# Fitting a helical minibinder to a major vault protein repeat

An exposed hydrophobic patch with a charged rim poses a double problem: a binder has to cover nonpolar side chains while accommodating the charges beside them. Here the patch lay on the strands of a major vault protein repeat domain-containing protein from unclassified Rotaria, and the binder was an 81-residue helical protein. All structures and binding outcomes described here were computed, not measured in a laboratory.

Target sequence: MSSESLPSQTGPVYHILSFYYIHVLDQNTGVTRLEIGPKTFFRQDNETITLGPEKMIILPPRHYCVVENPVVKNDIGQIQFDENGQVKLLHGDIEIRLDKDYKEPFPLYPGETLREAF

Starting binder: SSEEERKEFREALRELAEEYGMNEKAWFKFLYKLRDLSPDEAKDYVDDISEEEADAILDLQEEYGISPDEALEELNEIINQ

Predicted structure:
């Protein structure tokens, strides 16, 4: 049994495991979106998997990470999207994510980059 | 810097945090940006830190010879104790 093998890409069906995620580009709209497992994802002909499956980030006790180009959040913490449905990013900015604030595993949205994990 | 300087810096930084009511994310961001930016650039980059707070942190770093990387480590120790 190979636990390190990724599932074969045998067509448009992808099994996203719990605590994994992918990024999907819709070539008709140009929008890249996040899809989080557990789910069976059915890739359409106009869609391209641009990332993943990737394991969600888990911050151990007393650790933090730095996310570049973090998502824009409003005053109540809701992630913001533009008029086309693309997630908005604070380009050139960073976000410090502390374990005490991020107890649950979390994904990176399209365009966010994990700069460092400490 | 020496272990003793780092310990003294951490104690002084803890006292400073109590005085200002530390904004943890702003202080982390400021110290993180000092790795690549000048003090004035780092101050301008971080909206949620006052110039008074930033200057106080910089003064402690200079007094004890603490690099931005070292200061980040000590801040993390304070926050995650």
């Amino acid at each position: 049994m190979s636990s390190e093998s990724l599932p074969s890409q045998t067509g448009p069906v992808y099994h996203i495991l719990s605590f994994y995620y992918i990024h999907v580009l819709d070539q008709n709209t140009g929008v890249t979106r996040l899809e989080i497992g557990p789910k069976t994802f059915f890739r359409q002909d106009n869609e391209t998997i641009t990332l993943g499956p990737e394991k969600m980030i888990i911050l151990p006790p007393r650790h933090y990470c730095v996310v570049e180009n973090p998502v824009v959040k409003n005053d109540i913490g809701q992630i913001q999207f533009d008029e086309n449905g693309q997630v908005k990013l604070l380009h050139g900015d960073i976000e410090i994510r502390l374990d005490k604030d991020y107890k649950e595993p979390f994904p990176l949205y399209p365009g966010e980059t994990l700069r460092e994990a400490f | 810097s020496s272990e003793e300087e780092r310990k003294e810096f951490r104690e002084a930084l803890r006292e400073l945090a109590e005085e200002y009511g530390m904004n943890e994310k702003a202080w982390f961001k400021f110290l993180y940006k000092l790795r690549d930016l000048s003090p004035d650039e780092a101050k301008d980059y971080v909206d949620d830190i006052s110039e008074e707070e930033a200057d106080a942190i910089l003064d402690l770093q200079e007094e004890y010879g603490i690099s931005p990387d070292e200061a980040l480590e000590e801040l993390n120790e304070i926050i995650n104790q």

In the starting model, binder helix 2 laid Phe28 against the target's Tyr64, Ile96 and Leu98, and Tyr32 against its Val66 and Ile94. Binder residues Glu24, Lys25, Lys29 and Arg35 formed salt bridges with target Lys100, Asp101, Asp93 and Glu116, respectively. Binder Tyr45, on helix 3, hydrogen-bonded to the target around Gly92 to Ile94, while helix 5 met target Arg62 and Tyr64. Each round began from the working design, the best obtained up to that point.

## Helices 4 and 5, away from the contact surface

In round 1, predicted affinity rose with Q61M/A71G, which became the working design. Neither binder position touched the target steadily before or after, so the contacts did not explain the gain.

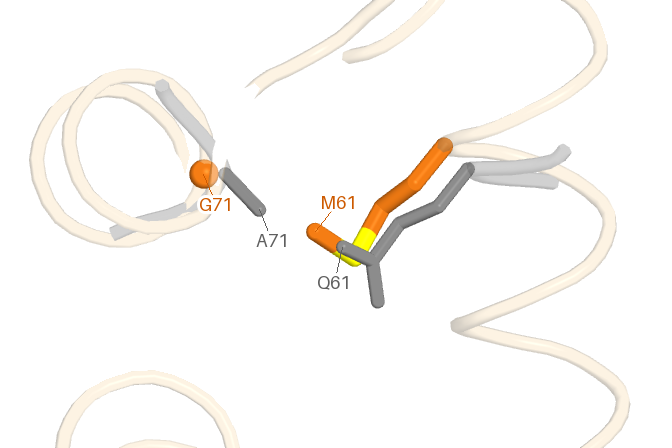
Q61M/A71G, with old side chains gray and new ones orange; target residues, blue in close-ups, are too distant to appear here. Dashes in these pictures mark polar contacts in a single prediction; the description keeps to bonds found in a majority of the models.

## The charged rim and the strands it borders

Round 2 examined K29R/E77D, and predicted binding was diminished. Both binder positions kept their salt bridges, 29 with target Asp93 and 77 with target Arg62. However, arginine lost lysine's packing against target Ile94, and binder Tyr45 lost its hydrogen bond to the target's Gly92 backbone. Preserving a charge need not preserve the fit around it.

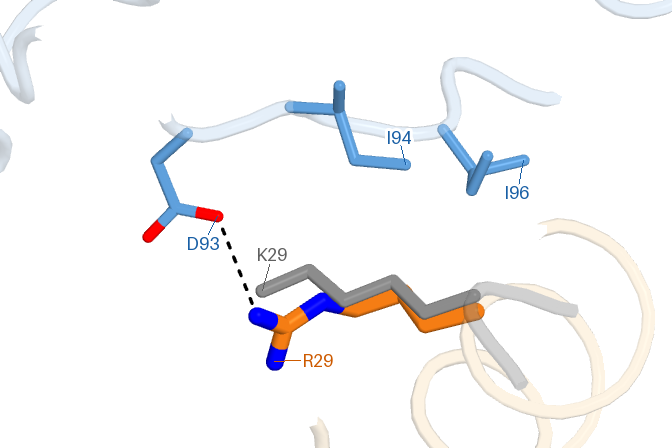
K29R beside target Asp93, Ile94 and Ile96.

Round 3, K25R/Y32F, gave what was predicted to be a worse binder. Binder Arg25 gave up the salt bridge to target Asp101 and only grazed target Ile96, whereas binder Phe32 kept tyrosine's packing partners. The missing bridge was a plausible cause, though the two changes were not separated.

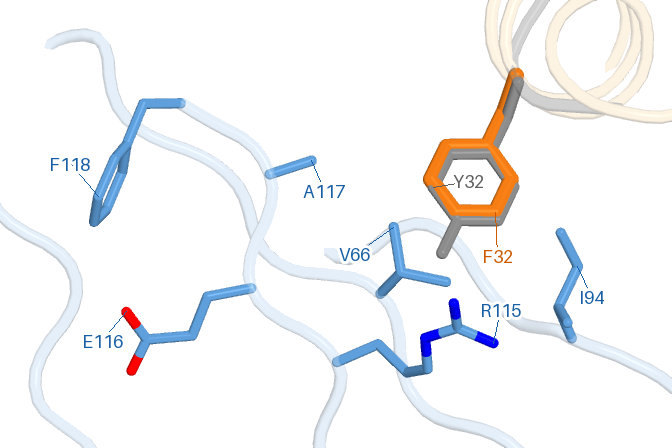
Y32F among target Val66, Ile94, Glu116 and Phe118.

Set against the working design in round 4, L72F/N80W was inferior in modelled binding. Binder Phe72 reached target Tyr64 and Ile96, where leucine had only brushed Tyr64. Binder Trp80 stayed against target Arg62 and added packing and a hydrogen bond with target Asp99, but lost its backbone hydrogen bond to Arg62. Binder Phe28 also left target Tyr64, and binder Tyr45 lost its bonds to the target backbone, suggesting that the added bulk shifted the interface.

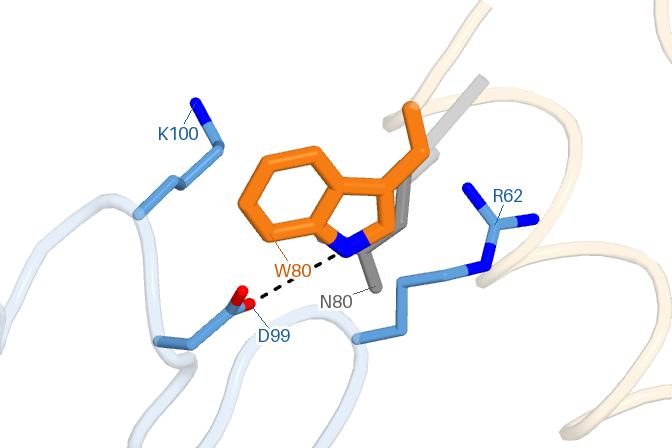
N80W beside target Arg62, Asp99 and Lys100.

In round 5, predicted affinity fell sharply with K25F/E77G. The changes removed the binder's charged partners for target Asp101 and Arg62, and glycine tends to destabilize helices. No reliable bound arrangement emerged, so either explanation remained conjecture.

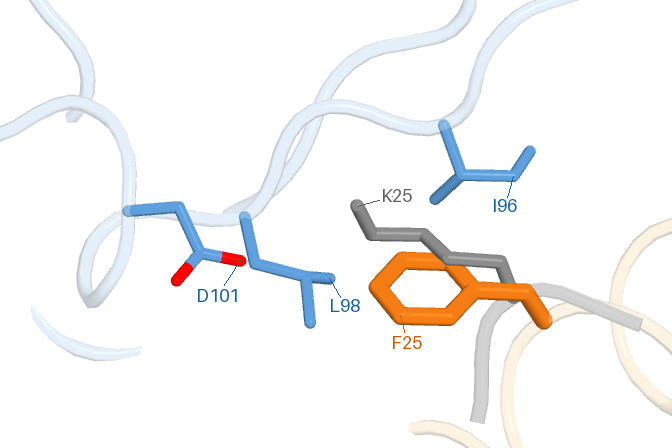
K25F with target Ile96, Leu98 and Asp101.

Round 6 tested K29N alone, and computed binding was greatly diminished. The shorter, neutral asparagine still touched target Ile94 but could not form a salt bridge with target Asp93. Binder Lys25 also lost target Asp101, and binder Tyr45 lost its bond to the target's Ile94 backbone. Lysine at 29 therefore seemed to help hold neighboring contacts in place.

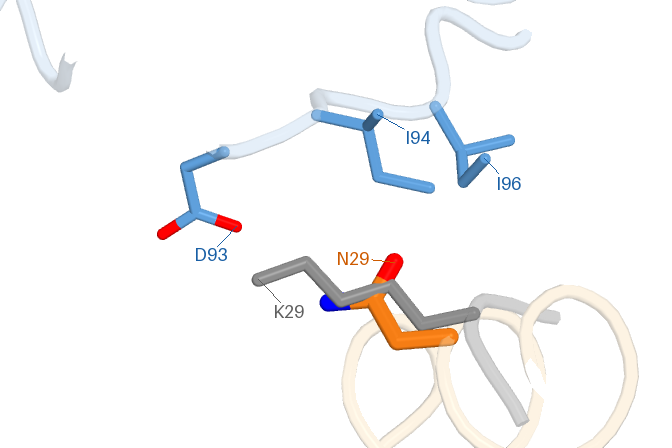
K29N near target Asp93, Ile94 and Ile96.

Round 7's F28A/K29R was expected to bind less well. Of phenylalanine's target partners, binder Ala28 kept only Ile96, and binder Arg29 again held target Asp93 while losing Ile94. Binder Tyr45 also lost its bond to the Ile94 backbone. Thinner coverage of the hydrophobic patch probably contributed.

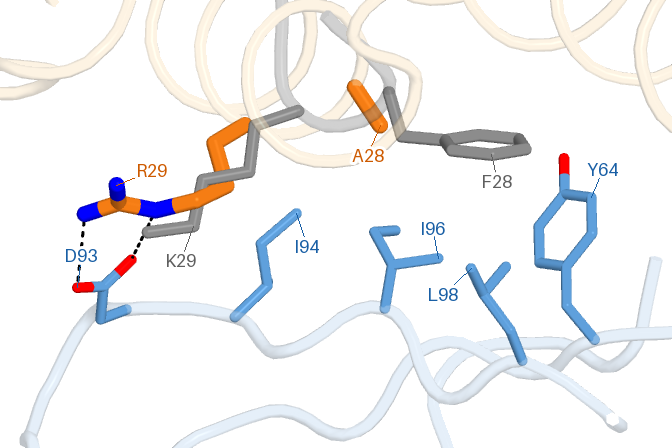
F28A/K29R facing target Tyr64, Asp93, Ile94, Ile96 and Leu98.

## The target's Arg62 loop and the hydrophobic patch

Compared with the working design, round 8's N80I showed inferior predicted binding. Isoleucine still lay against target Arg62, but the backbone hydrogen bond disappeared, and binder Glu24 came near the like-charged target Asp101. A branched side chain may have repositioned this end of helix 5.

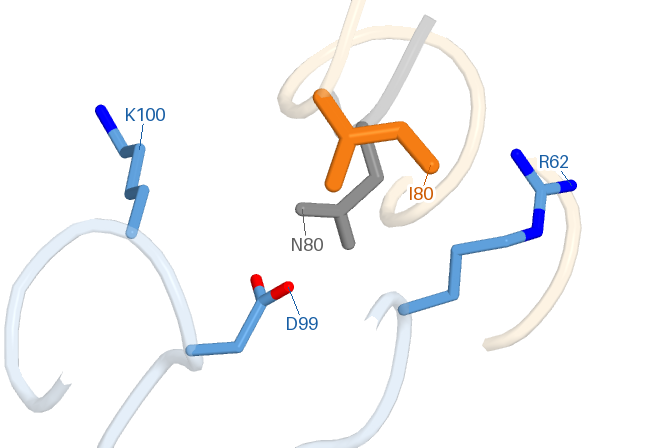
N80I with target Arg62, Asp99 and Lys100.

In round 9, predicted affinity dropped steeply with F28N/N80K, and the binder could not be placed with confidence. A polar amide had replaced the ring covering target Tyr64, Ile96 and Leu98, and a positive charge had replaced the asparagine beside target Arg62. Either could have been costly.

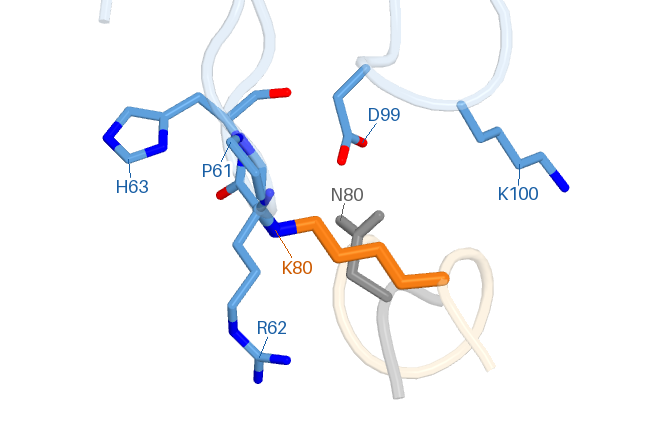
N80K near target Arg62, His63, Asp99 and Lys100.

Round 10 examined F28A/K29F, which greatly weakened predicted binding. There was no dependable complex to inspect. Presumably a new ring at binder position 29 could not compensate for losing both the ring at 28 and the charge paired with target Asp93.

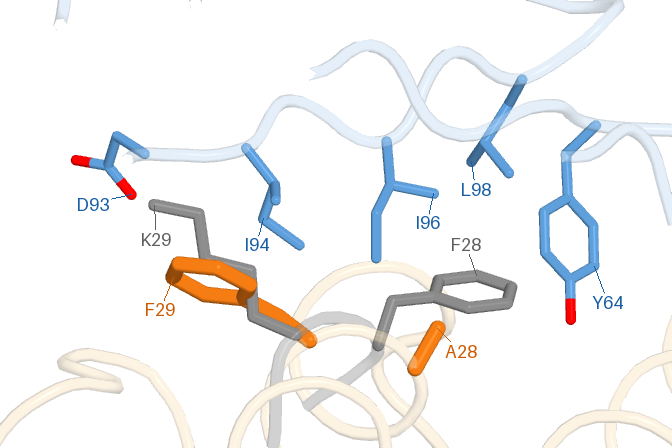
F28A/K29F with target Tyr64, Asp93, Ile94, Ile96 and Leu98.

Round 11, Y32M/L72V, yielded a poorer binder in the predictions. Binder Met32 kept target Val66 but lost Ile94, and binder Tyr45 lost its bond to the target's Gly92 backbone. Binder Val72 settled against target Tyr64 and binder Asp36 paired with target Arg115, but these additions apparently did not make up the difference.

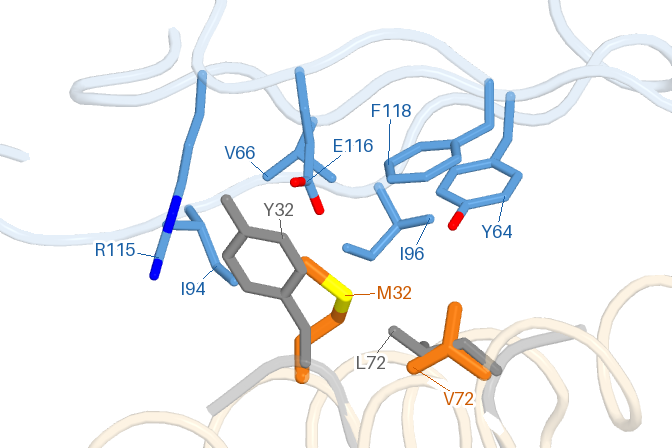
Y32M/L72V among target Tyr64, Val66, Ile94 and Arg115.

Set beside the working design in round 12, Y32N/N80K was far inferior in computed binding. Its placement was too uncertain to assign contacts. It lacked the ring that had covered target Val66 and Ile94, but it shared N80K with round 9, so the loss could not be pinned on position 32.

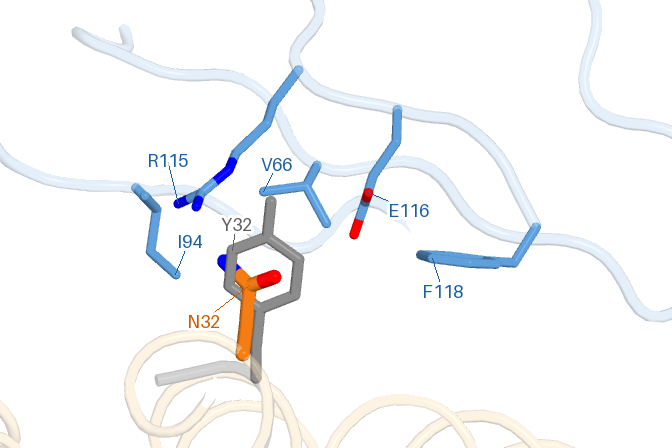
Y32N near target Val66, Ile94, Glu116 and Phe118.

## From the binder's outer helices to helix 2

In round 13, predicted affinity went up with E5A/I57L, and both changes joined Q61M/A71G in the working design. Neither position, on binder helices 1 and 4, made lasting target contact before or after. Binder Asn80 gained a hydrogen bond to the target's His63 backbone, but how the changes helped remained unclear.

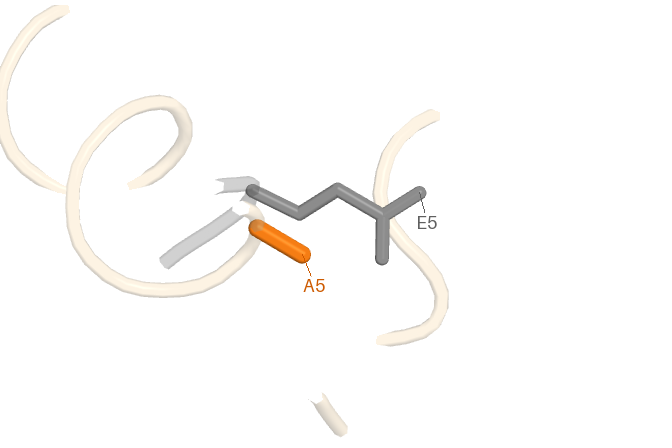
E5A, with no target residue near enough to draw.

Round 14 tested F28M alone; predicted binding was greatly enhanced, and the change was carried forward. Methionine lay against the same target residues as phenylalanine: Tyr64, Ile96 and Leu98. Binder Asn80 traded its bond with target His63 for the earlier one with Arg62, and binder Lys33 approached the like-charged target Arg115. These contacts did not account for so large a gain. Possibly the flexible methionine fitted the patch more closely than a rigid ring, while retaining the nonpolar reach that alanine and asparagine lacked.

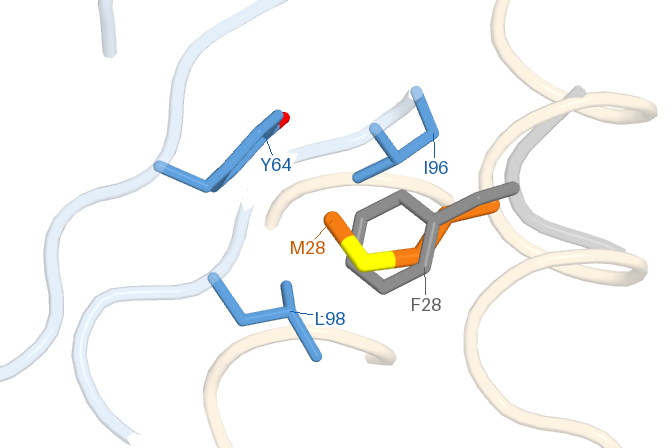
F28M against target Tyr64, Ile96 and Leu98.

## Helices 2 and 5 along the rim

Round 15's K29W/N80A was predicted to be a much worse binder. No trustworthy bound structure resulted. Tryptophan could not supply the charge for target Asp93, consistent with round 6, though trimming the binder side chain beside target Arg62 may also have mattered.

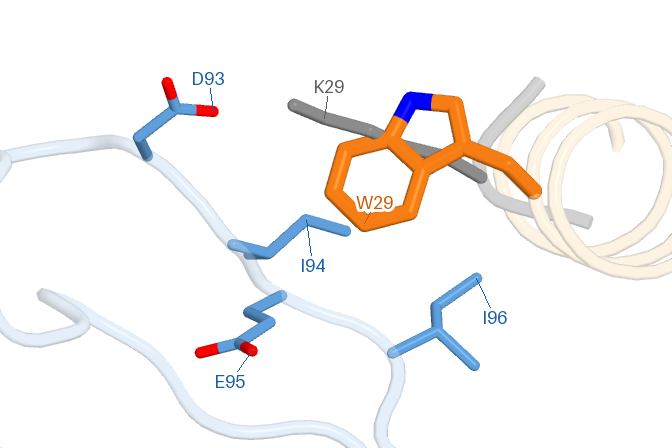
K29W beside target Asp93, Ile94, Glu95 and Ile96.

Against the working design, round 16's K25R/I79Q was practically indistinguishable in predicted binding and was not kept. Unlike in round 3, binder Arg25 preserved the bridge to target Asp101; it also stayed against target Leu98, but sat near the positive target Lys100. Binder Gln79 packed against Leu98 and hydrogen-bonded to Lys100, both of which isoleucine had only skimmed. Gains and costs may have cancelled.

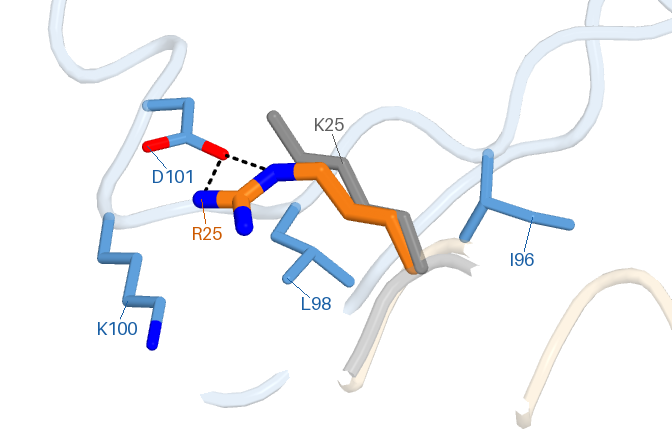
K25R among target Ile96, Leu98, Lys100 and Asp101.

In round 17, predicted affinity fell markedly with K25A/N76R. Binder Arg76 kept asparagine's contacts with target Tyr64 and the Arg62 backbone. Binder Ala25, however, lost the bridge to target Asp101 and scarcely reached Leu98, while binder Glu77 lost its bridge to target Arg62. The broken charge pairs offered a likely explanation, without singling out either change.

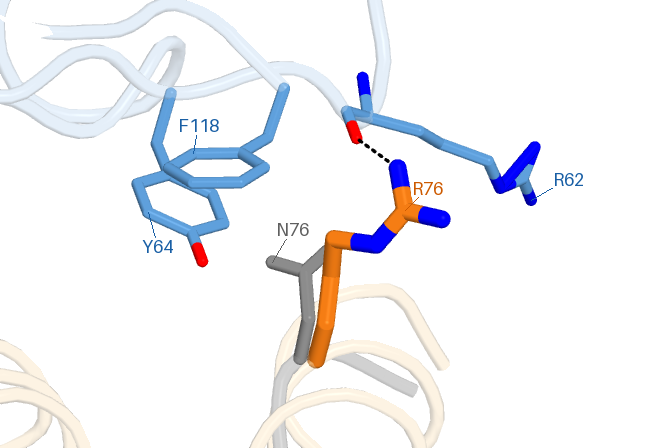
N76R near target Arg62, Tyr64 and Phe118.

## The interface as a whole

The best design came from round 14 and carried E5A/F28M/I57L/Q61M/A71G. It was predicted to bind far better than the start, with a confidently modelled interface.

Final binder: SSEEARKEFREALRELAEEYGMNEKAWMKFLYKLRDLSPDEAKDYVDDISEEEADALLDLMEEYGISPDEGLEELNEIINQ

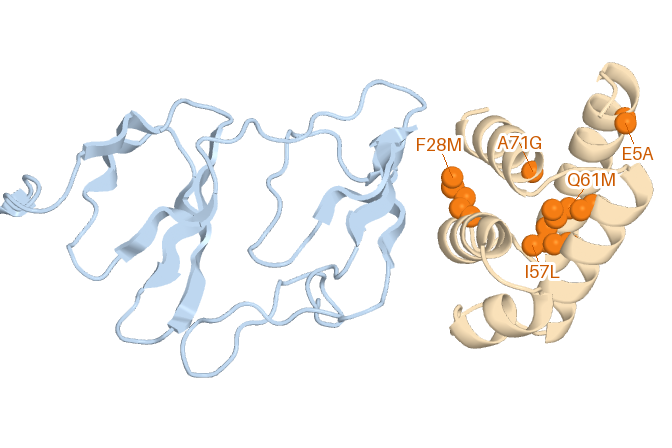
The final complex, with the target pale blue, the binder pale orange and side chains that differ from the start as orange spheres.

The predictions favored a flexible hydrophobic side chain, methionine, at binder position 28 over target Tyr64, Ile96 and Leu98. At 29 they favored lysine, which both paired with target Asp93 and lay against Ile94, and at 80 asparagine beside target Arg62. Single changes supported each of these preferences. Less directly, paired changes favored tyrosine at 32 over target Val66 and Ile94, a positive side chain at 25 reaching target Asp101, and an acidic one at 77 facing Arg62.

Binder Glu24, Arg35, Tyr45 and Asn76 supplied further polar contacts, and several variants with weaker predicted binding lost Tyr45's bonds to the target backbone in part or in full. The predictions disfavored designs with small or polar replacements over the hydrophobic patch, neutral residues in place of the rim's salt bridges, or added bulk that won new contacts at the expense of existing ones.